# Designing a minibinder for a ubiquitin-related domain-containing protein from Gigaspora rosea

Target: MQIFVKTPTDQTLELDVLPSDTVKELKQKIRDRDESSFYGISFKGNKLDNSSRLSDIGIENGSTWIKNGCTLCCFISIFVKNALNGKIINFQTSPFNTCEDVKHLIENSEGLQLRLQRLNFDGKLLEDHRKLSSYNIQHESTLHLRPRI

Starting binder: SLYLSDEADEDAFAAALREELAPMFTESEQDEIVDPNLYIYRRQRKQGFTNTQTLKQLLRMARANKEAQ

The two are predicted to dock like this:
Amino acid sequence: MQIFVKTPTDQTLELDVLPSDTVKELKQKIRDRDESSFYGISFKGNKLDNSSRLSDIGIENGSTWIKNGCTLCCFISIFVKNALNGKIINFQTSPFNTCEDVKHLIENSEGLQLRLQRLNFDGKLLEDHRKLSSYNIQHESTLHLRPRI
Amino acid sequence: SLYLSDEADEDAFAAALREELAPMFTESEQDEIVDPNLYIYRRQRKQGFTNTQTLKQLLRMARANKEAQ
């Protein structure tokens, strides 16, 4: 089916998609057409989960507009798994925030001081000053916390 | 210097967030940032965040997104 996607730069993309496609697959199709980063989409003001299928969110052929909730509020959900206790914590953040910003969220939630936190993603130790996007951390990514004892 | 009392309710939190966004964001942009993300306020309250901590976090997220444009 054919859909129209309004990008954060106010461009309109015409895409061919399957009703069985997931939001993750749609995001990849958008990224393939528009080289700029695209971190979130919304439909009728609701945020869309990466695992949701297009048929389940009510997107129809021809006249459906998928509006990203805006670049200004395209926040991502991330998970932090504590390697010591197996606890998984969910946070909202921006891909343009730093790894230090995530450590502040963990400190606010768990009371663990920043200097005692080691965060890993995709086999890499995260550096405090780097943006989450520089590690390709996306919506629903899982970070691994290894507290220092 | 940024402060919001933990006695502030959701409506007072939303008003404070709009006030802090106003120098950088239009009213239309504020509408898209504030109301759709008030669930974050409710979630973080259950997680033990102070209202000031949540306010600072949402401001940091919104400003980072705008600077990335």

Nothing here is measured: all structures and binding effects are computed predictions.

## Variant 1

With E29→L and Q69→N, does the binder bind more tightly than the incumbent, the best design so far?

Prediction: No, far less tightly. Binder E29 and Q69 both lie against target L72 beforehand. One loses its charge and the other shortens, but without a reliable pose neither can be singled out.

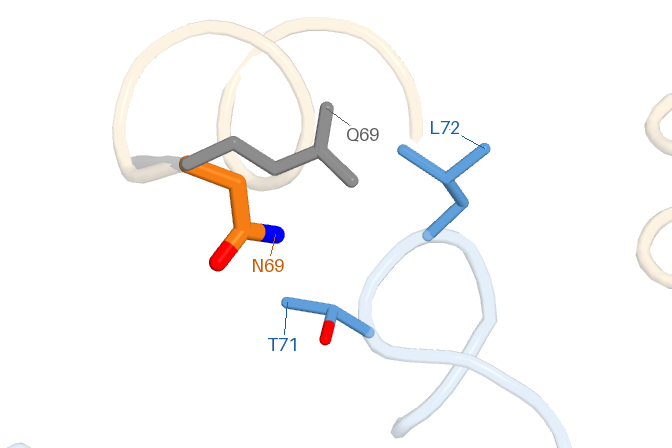
Q69→N near target T71 and L72, with the old side chain gray, the new one orange and target residues blue. Dashes in these pictures mark polar contacts in a single prediction; the text counts only contacts that most of the models share.

## Variant 2

Could Q44→Y and R60→S cost the binder some of its grip?

Prediction: No, the grip tightens. In binder helix 2, Q44 only grazes target L105, whereas tyrosine hydrogen-bonds to the target's Q92 backbone. In helix 3, S60 keeps a hydrogen bond to target N97 but gives up arginine's salt bridge with D101. Binder Y39 also loses target Q92. The tyrosine's reach may outweigh these losses, though its effect is not isolated. Both substitutions enter the incumbent.

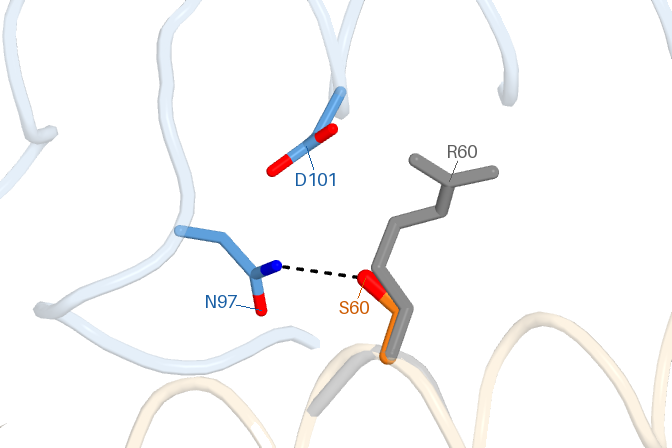
R60→S near target N97 and D101.

## Variant 3

Following Y44→H and Q53→R, how does binding compare with the incumbent's?

Prediction: It is much worse, and the pose is uncertain. Histidine may be too short to reproduce binder Y44's backbone bond, while arginine adds charge where binder Q53 meets target N108.

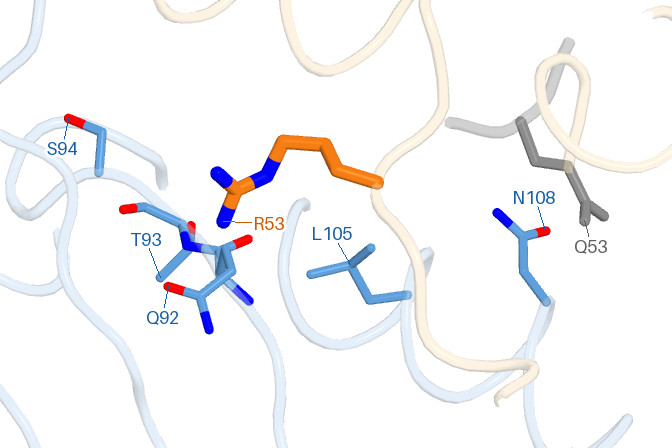
Q53→R near target L105 and N108.

## Variant 4

True or false: R43→K and N65→D would favor binding.

Prediction: False; they strongly disfavor it, leaving no dependable pose. Binder R43 hydrogen-bonds to target N90, and binder N65 to target S94 and the T71 and L72 backbone. Aspartate lacks asparagine's donor group, which could break that network.

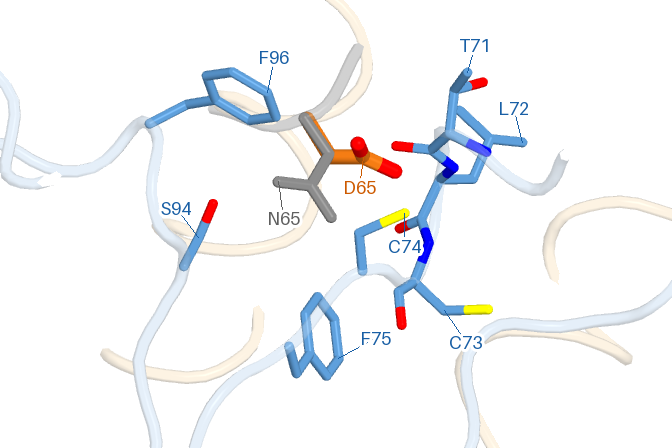
N65→D near target T71, L72 and S94.

## Variant 5

Does the variant with D31→W and Q53→M bind more tightly than the incumbent?

Prediction: No, much more weakly, with no clear placement. Binder D31 merely brushes target N50, so tryptophan has little contact to build on. Methionine removes the binder's polar amide beside target N108.

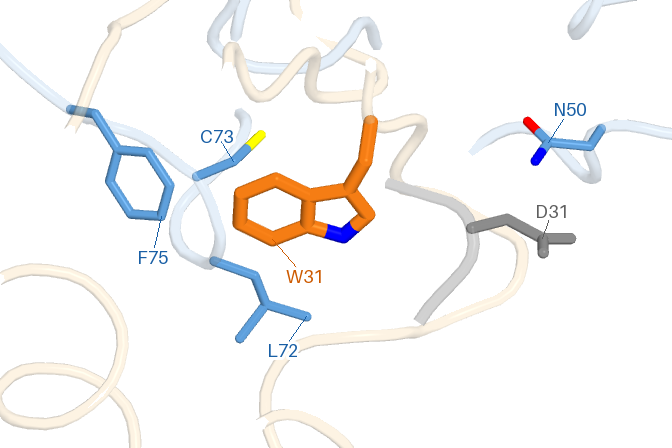
D31→W near target N50, L72 and C73.

## Variant 6

Could N37→F and M61→K loosen the binder's hold?

Prediction: Yes, severely, and no trustworthy pose emerges. Binder N37 touches target F75, while binder M61 nestles against F75 and Q92 through S94. Burying lysine's charge there is plausibly costly, although the new ring could also crowd the site.

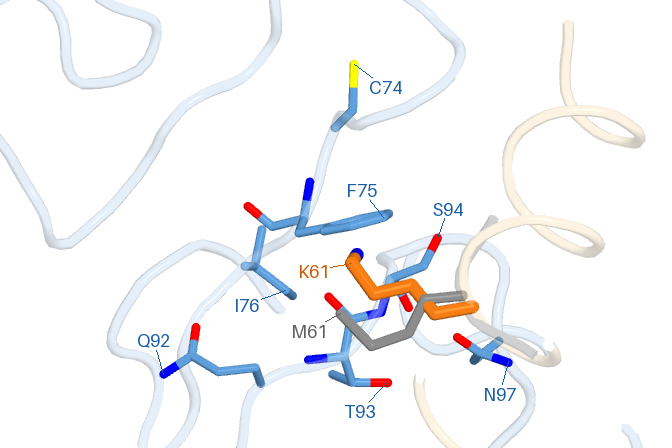
M61→K near target F75, Q92, T93 and S94.

## Variant 7

How does the binder fare against the incumbent after M61→L and Q69→F?

Prediction: It binds far worse, without a settled pose. Leucine is hydrophobic but branched, and may not fit where methionine does. Phenylalanine cannot make binder Q69's side-chain hydrogen bond, currently to target T71.

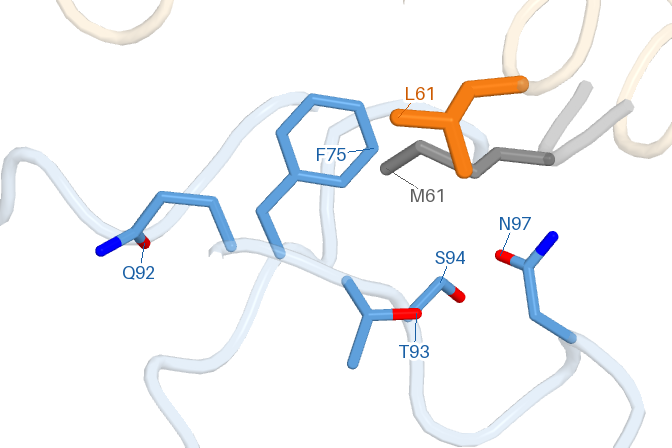
M61→L near target F75, Q92, T93 and S94.

## Variant 8

True or false: E29→Q and D35→G would improve binding.

Prediction: False; binding suffers greatly and the pose is unresolved. Binder E29 rests on target L72, while binder D35 has no lasting partner. The contacts do not explain the loss, though glycine might destabilize helix 2.

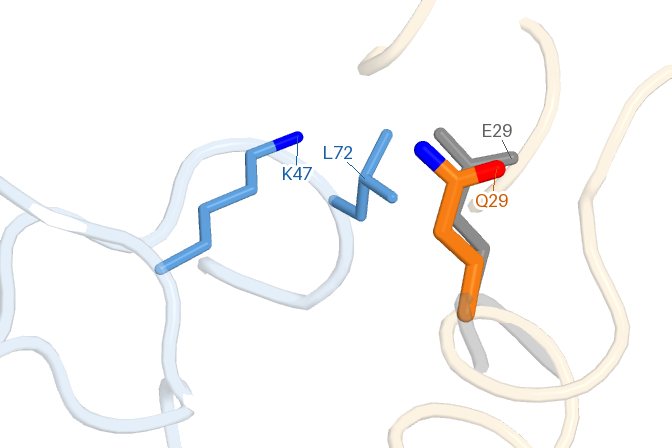
E29→Q near target K47 and L72.

## Variant 9

Do E32→M and Q57→H make the binder bind more tightly than the incumbent?

Prediction: Yes, more tightly. Binder position 32 trades a salt bridge with target K27 for packing against C70. In helix 3, H57 keeps glutamine's contact with target L105 and hydrogen bond to the Q92 backbone, and adds T93.

Binder I33, P36 and Y39 now meet target L72, C73 and F75, respectively. Meanwhile binder N37 and N65 lose target F75, and binder M61 loses Q92. Better nonpolar packing may explain the gain, but the credit cannot be divided. Both substitutions join the incumbent.

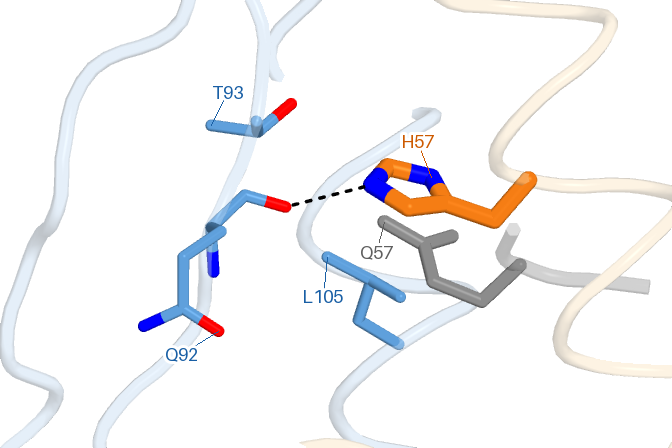
Q57→H near target Q92, T93 and L105.

## Variant 10

Could P36→S and S60→R weaken the binder's grip?

Prediction: Yes, greatly. The binder shifts, and neither new residue finds a steady partner. Binder P36's contacts with target F38 and C73 vanish, as does S60's bond to N97. Restoring arginine does not bring back its salt bridge, and serine may be too small and polar to replace proline.

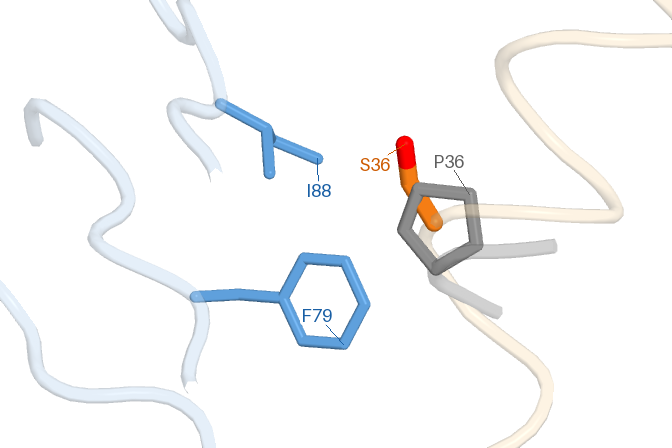
P36→S with target F79 and I88.

## Variant 11

Following D31→Q and A68→L, how does the binder compare with the incumbent?

Prediction: It binds much worse. Binder position 31 has no stable contact either way. Binder A68 sits against target F96, but leucine loses that contact, perhaps through crowding. The pose moves, and binder R43 loses its bonds to target N90 and Q92.

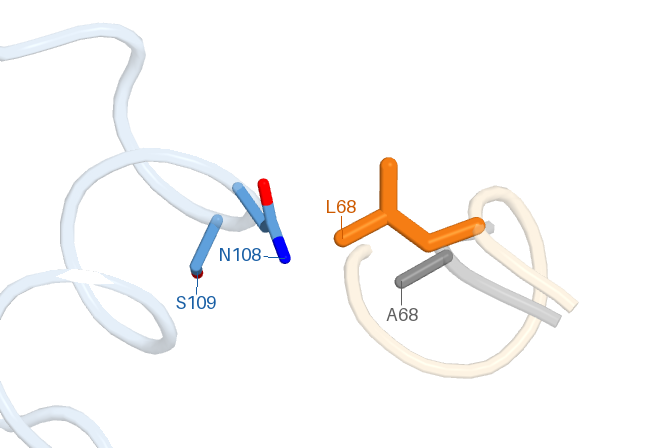
A68→L with target N108 and S109.

## Variant 12

True or false: D35→W and A68→M would favor binding.

Prediction: False; they disfavor it heavily, and no convincing pose remains. Binder D35 only skims target R31 and N50. Methionine, like leucine, may be too large beside target F96, but tryptophan could be responsible too.

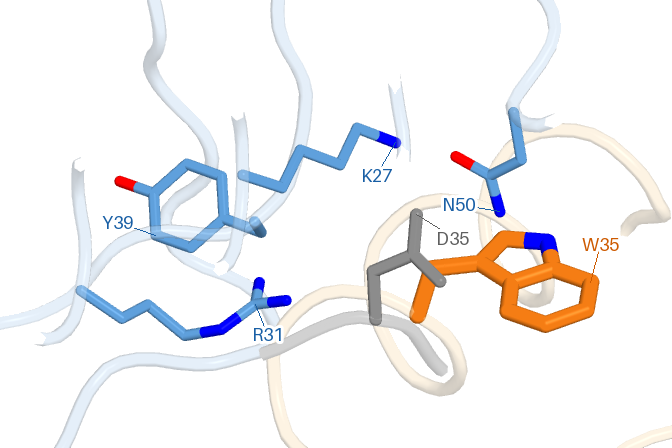
D35→W near target K27, R31 and N50.

## Variant 13

With M32→F and Q53→D, is binding tighter than the incumbent's?

Prediction: No, far weaker, with an uncertain pose. A rigid ring may fit target C70 less well than flexible methionine. Aspartate shortens and charges the binder side chain facing target N108.

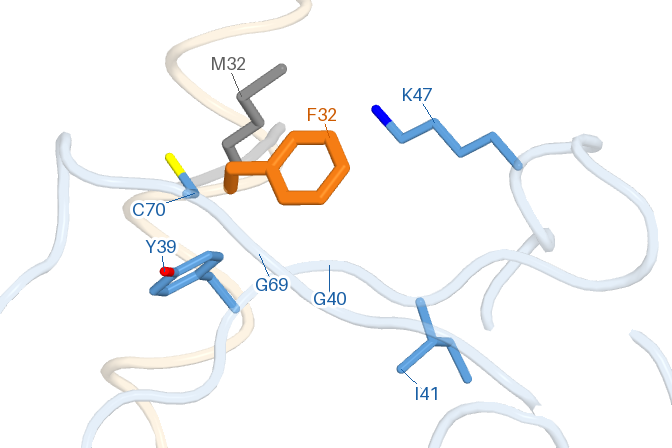
M32→F near target Y39, K47 and C70.

## Variant 14

Could D31→N and I40→V cost the binder some grip?

Prediction: Yes, a great deal, and the pose is unreliable. Binder I40 fits against target F75 and Q92, so valine might leave a gap. Binder D31 has no regular partner, so contacts cannot explain why every variant changing it fares badly.

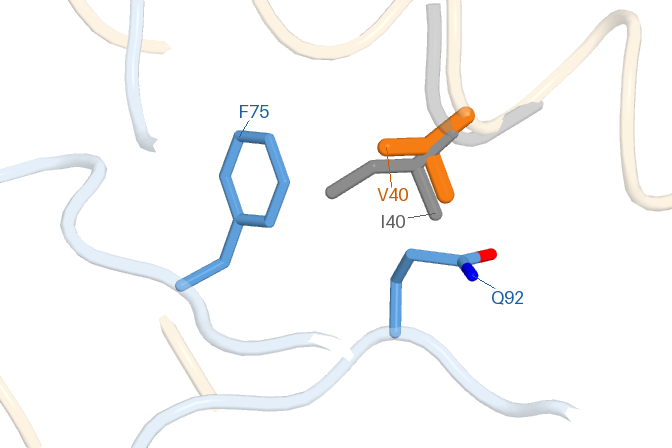
I40→V near target F75 and Q92.

## Variant 15

After R43→K and M61→I, how does binding compare with the incumbent's?

Prediction: It is far worse. Lysine keeps the charge but loses binder R43's hydrogen bonds to target N90 and Q92. Binder I61 leaves target F75, T93 and S94 and only grazes F79. Arginine's forked tip and methionine's unbranched shape may both matter.

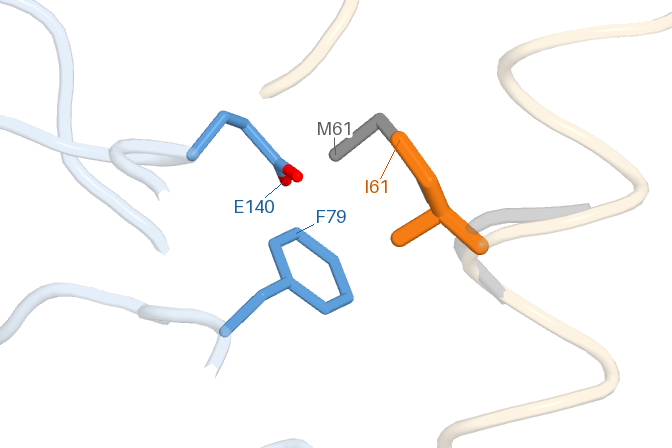
M61→I with target F79 and E140.

## Variant 16

True or false: R43→E and Q69→S would strengthen binding.

Prediction: False; it weakens sharply, with no reliable pose. Glutamate cannot donate binder R43's hydrogen bonds to target N90 and Q92. Serine may not reach target T71 and L72 as binder Q69 does.

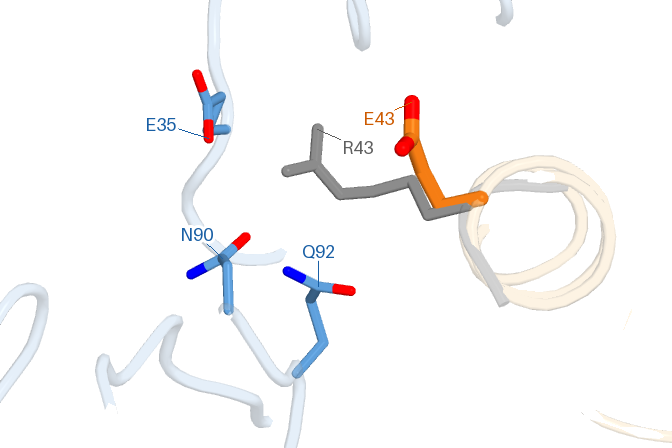
R43→E near target E35, N90 and Q92.

## The best design

Variant 9, carrying E32→M, Q44→Y, Q57→H and R60→S, has a confidently modelled interface and is predicted to bind far better than the starting binder.

Final binder: SLYLSDEADEDAFAAALREELAPMFTESEQDMIVDPNLYIYRRYRKQGFTNTQTLKHLLSMARANKEAQ

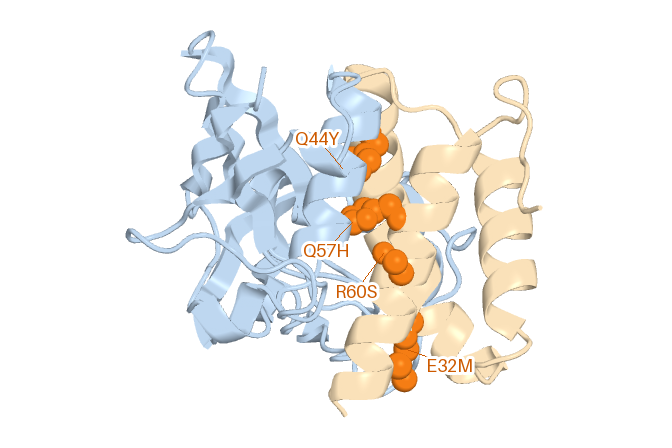
The final complex, with the target pale blue, the binder pale orange and the substituted side chains as orange spheres.

## What this target wants

Because substitutions come in pairs, preferences at single positions are inferences.

Along the target's N90–T93 strand, the predictions favor hydrogen-bonding side chains: binder R43 for N90 and Q92, Q47 for the N90 backbone, and Y44 and H57 for the Q92 backbone. Binder Y44, F49 and H57 also set rings against target L105, with neutral Q53 beside N108.

Over the target's C70–F75 loop, they favor close nonpolar packing from binder M32, I33, P36, Y39, I40 and M61, with the amides of N65 and Q69 supplying hydrogen bonds. Near target F96 and N97, they favor small binder residues: S60, A64 and A68.

The predictions argue against charge or branching at binder position 61, bulk at 68, shortening I40, and replacing R43, Q53 or Q69. Even conservative substitutions, and those at the scarcely engaged D31 and D35, warrant caution.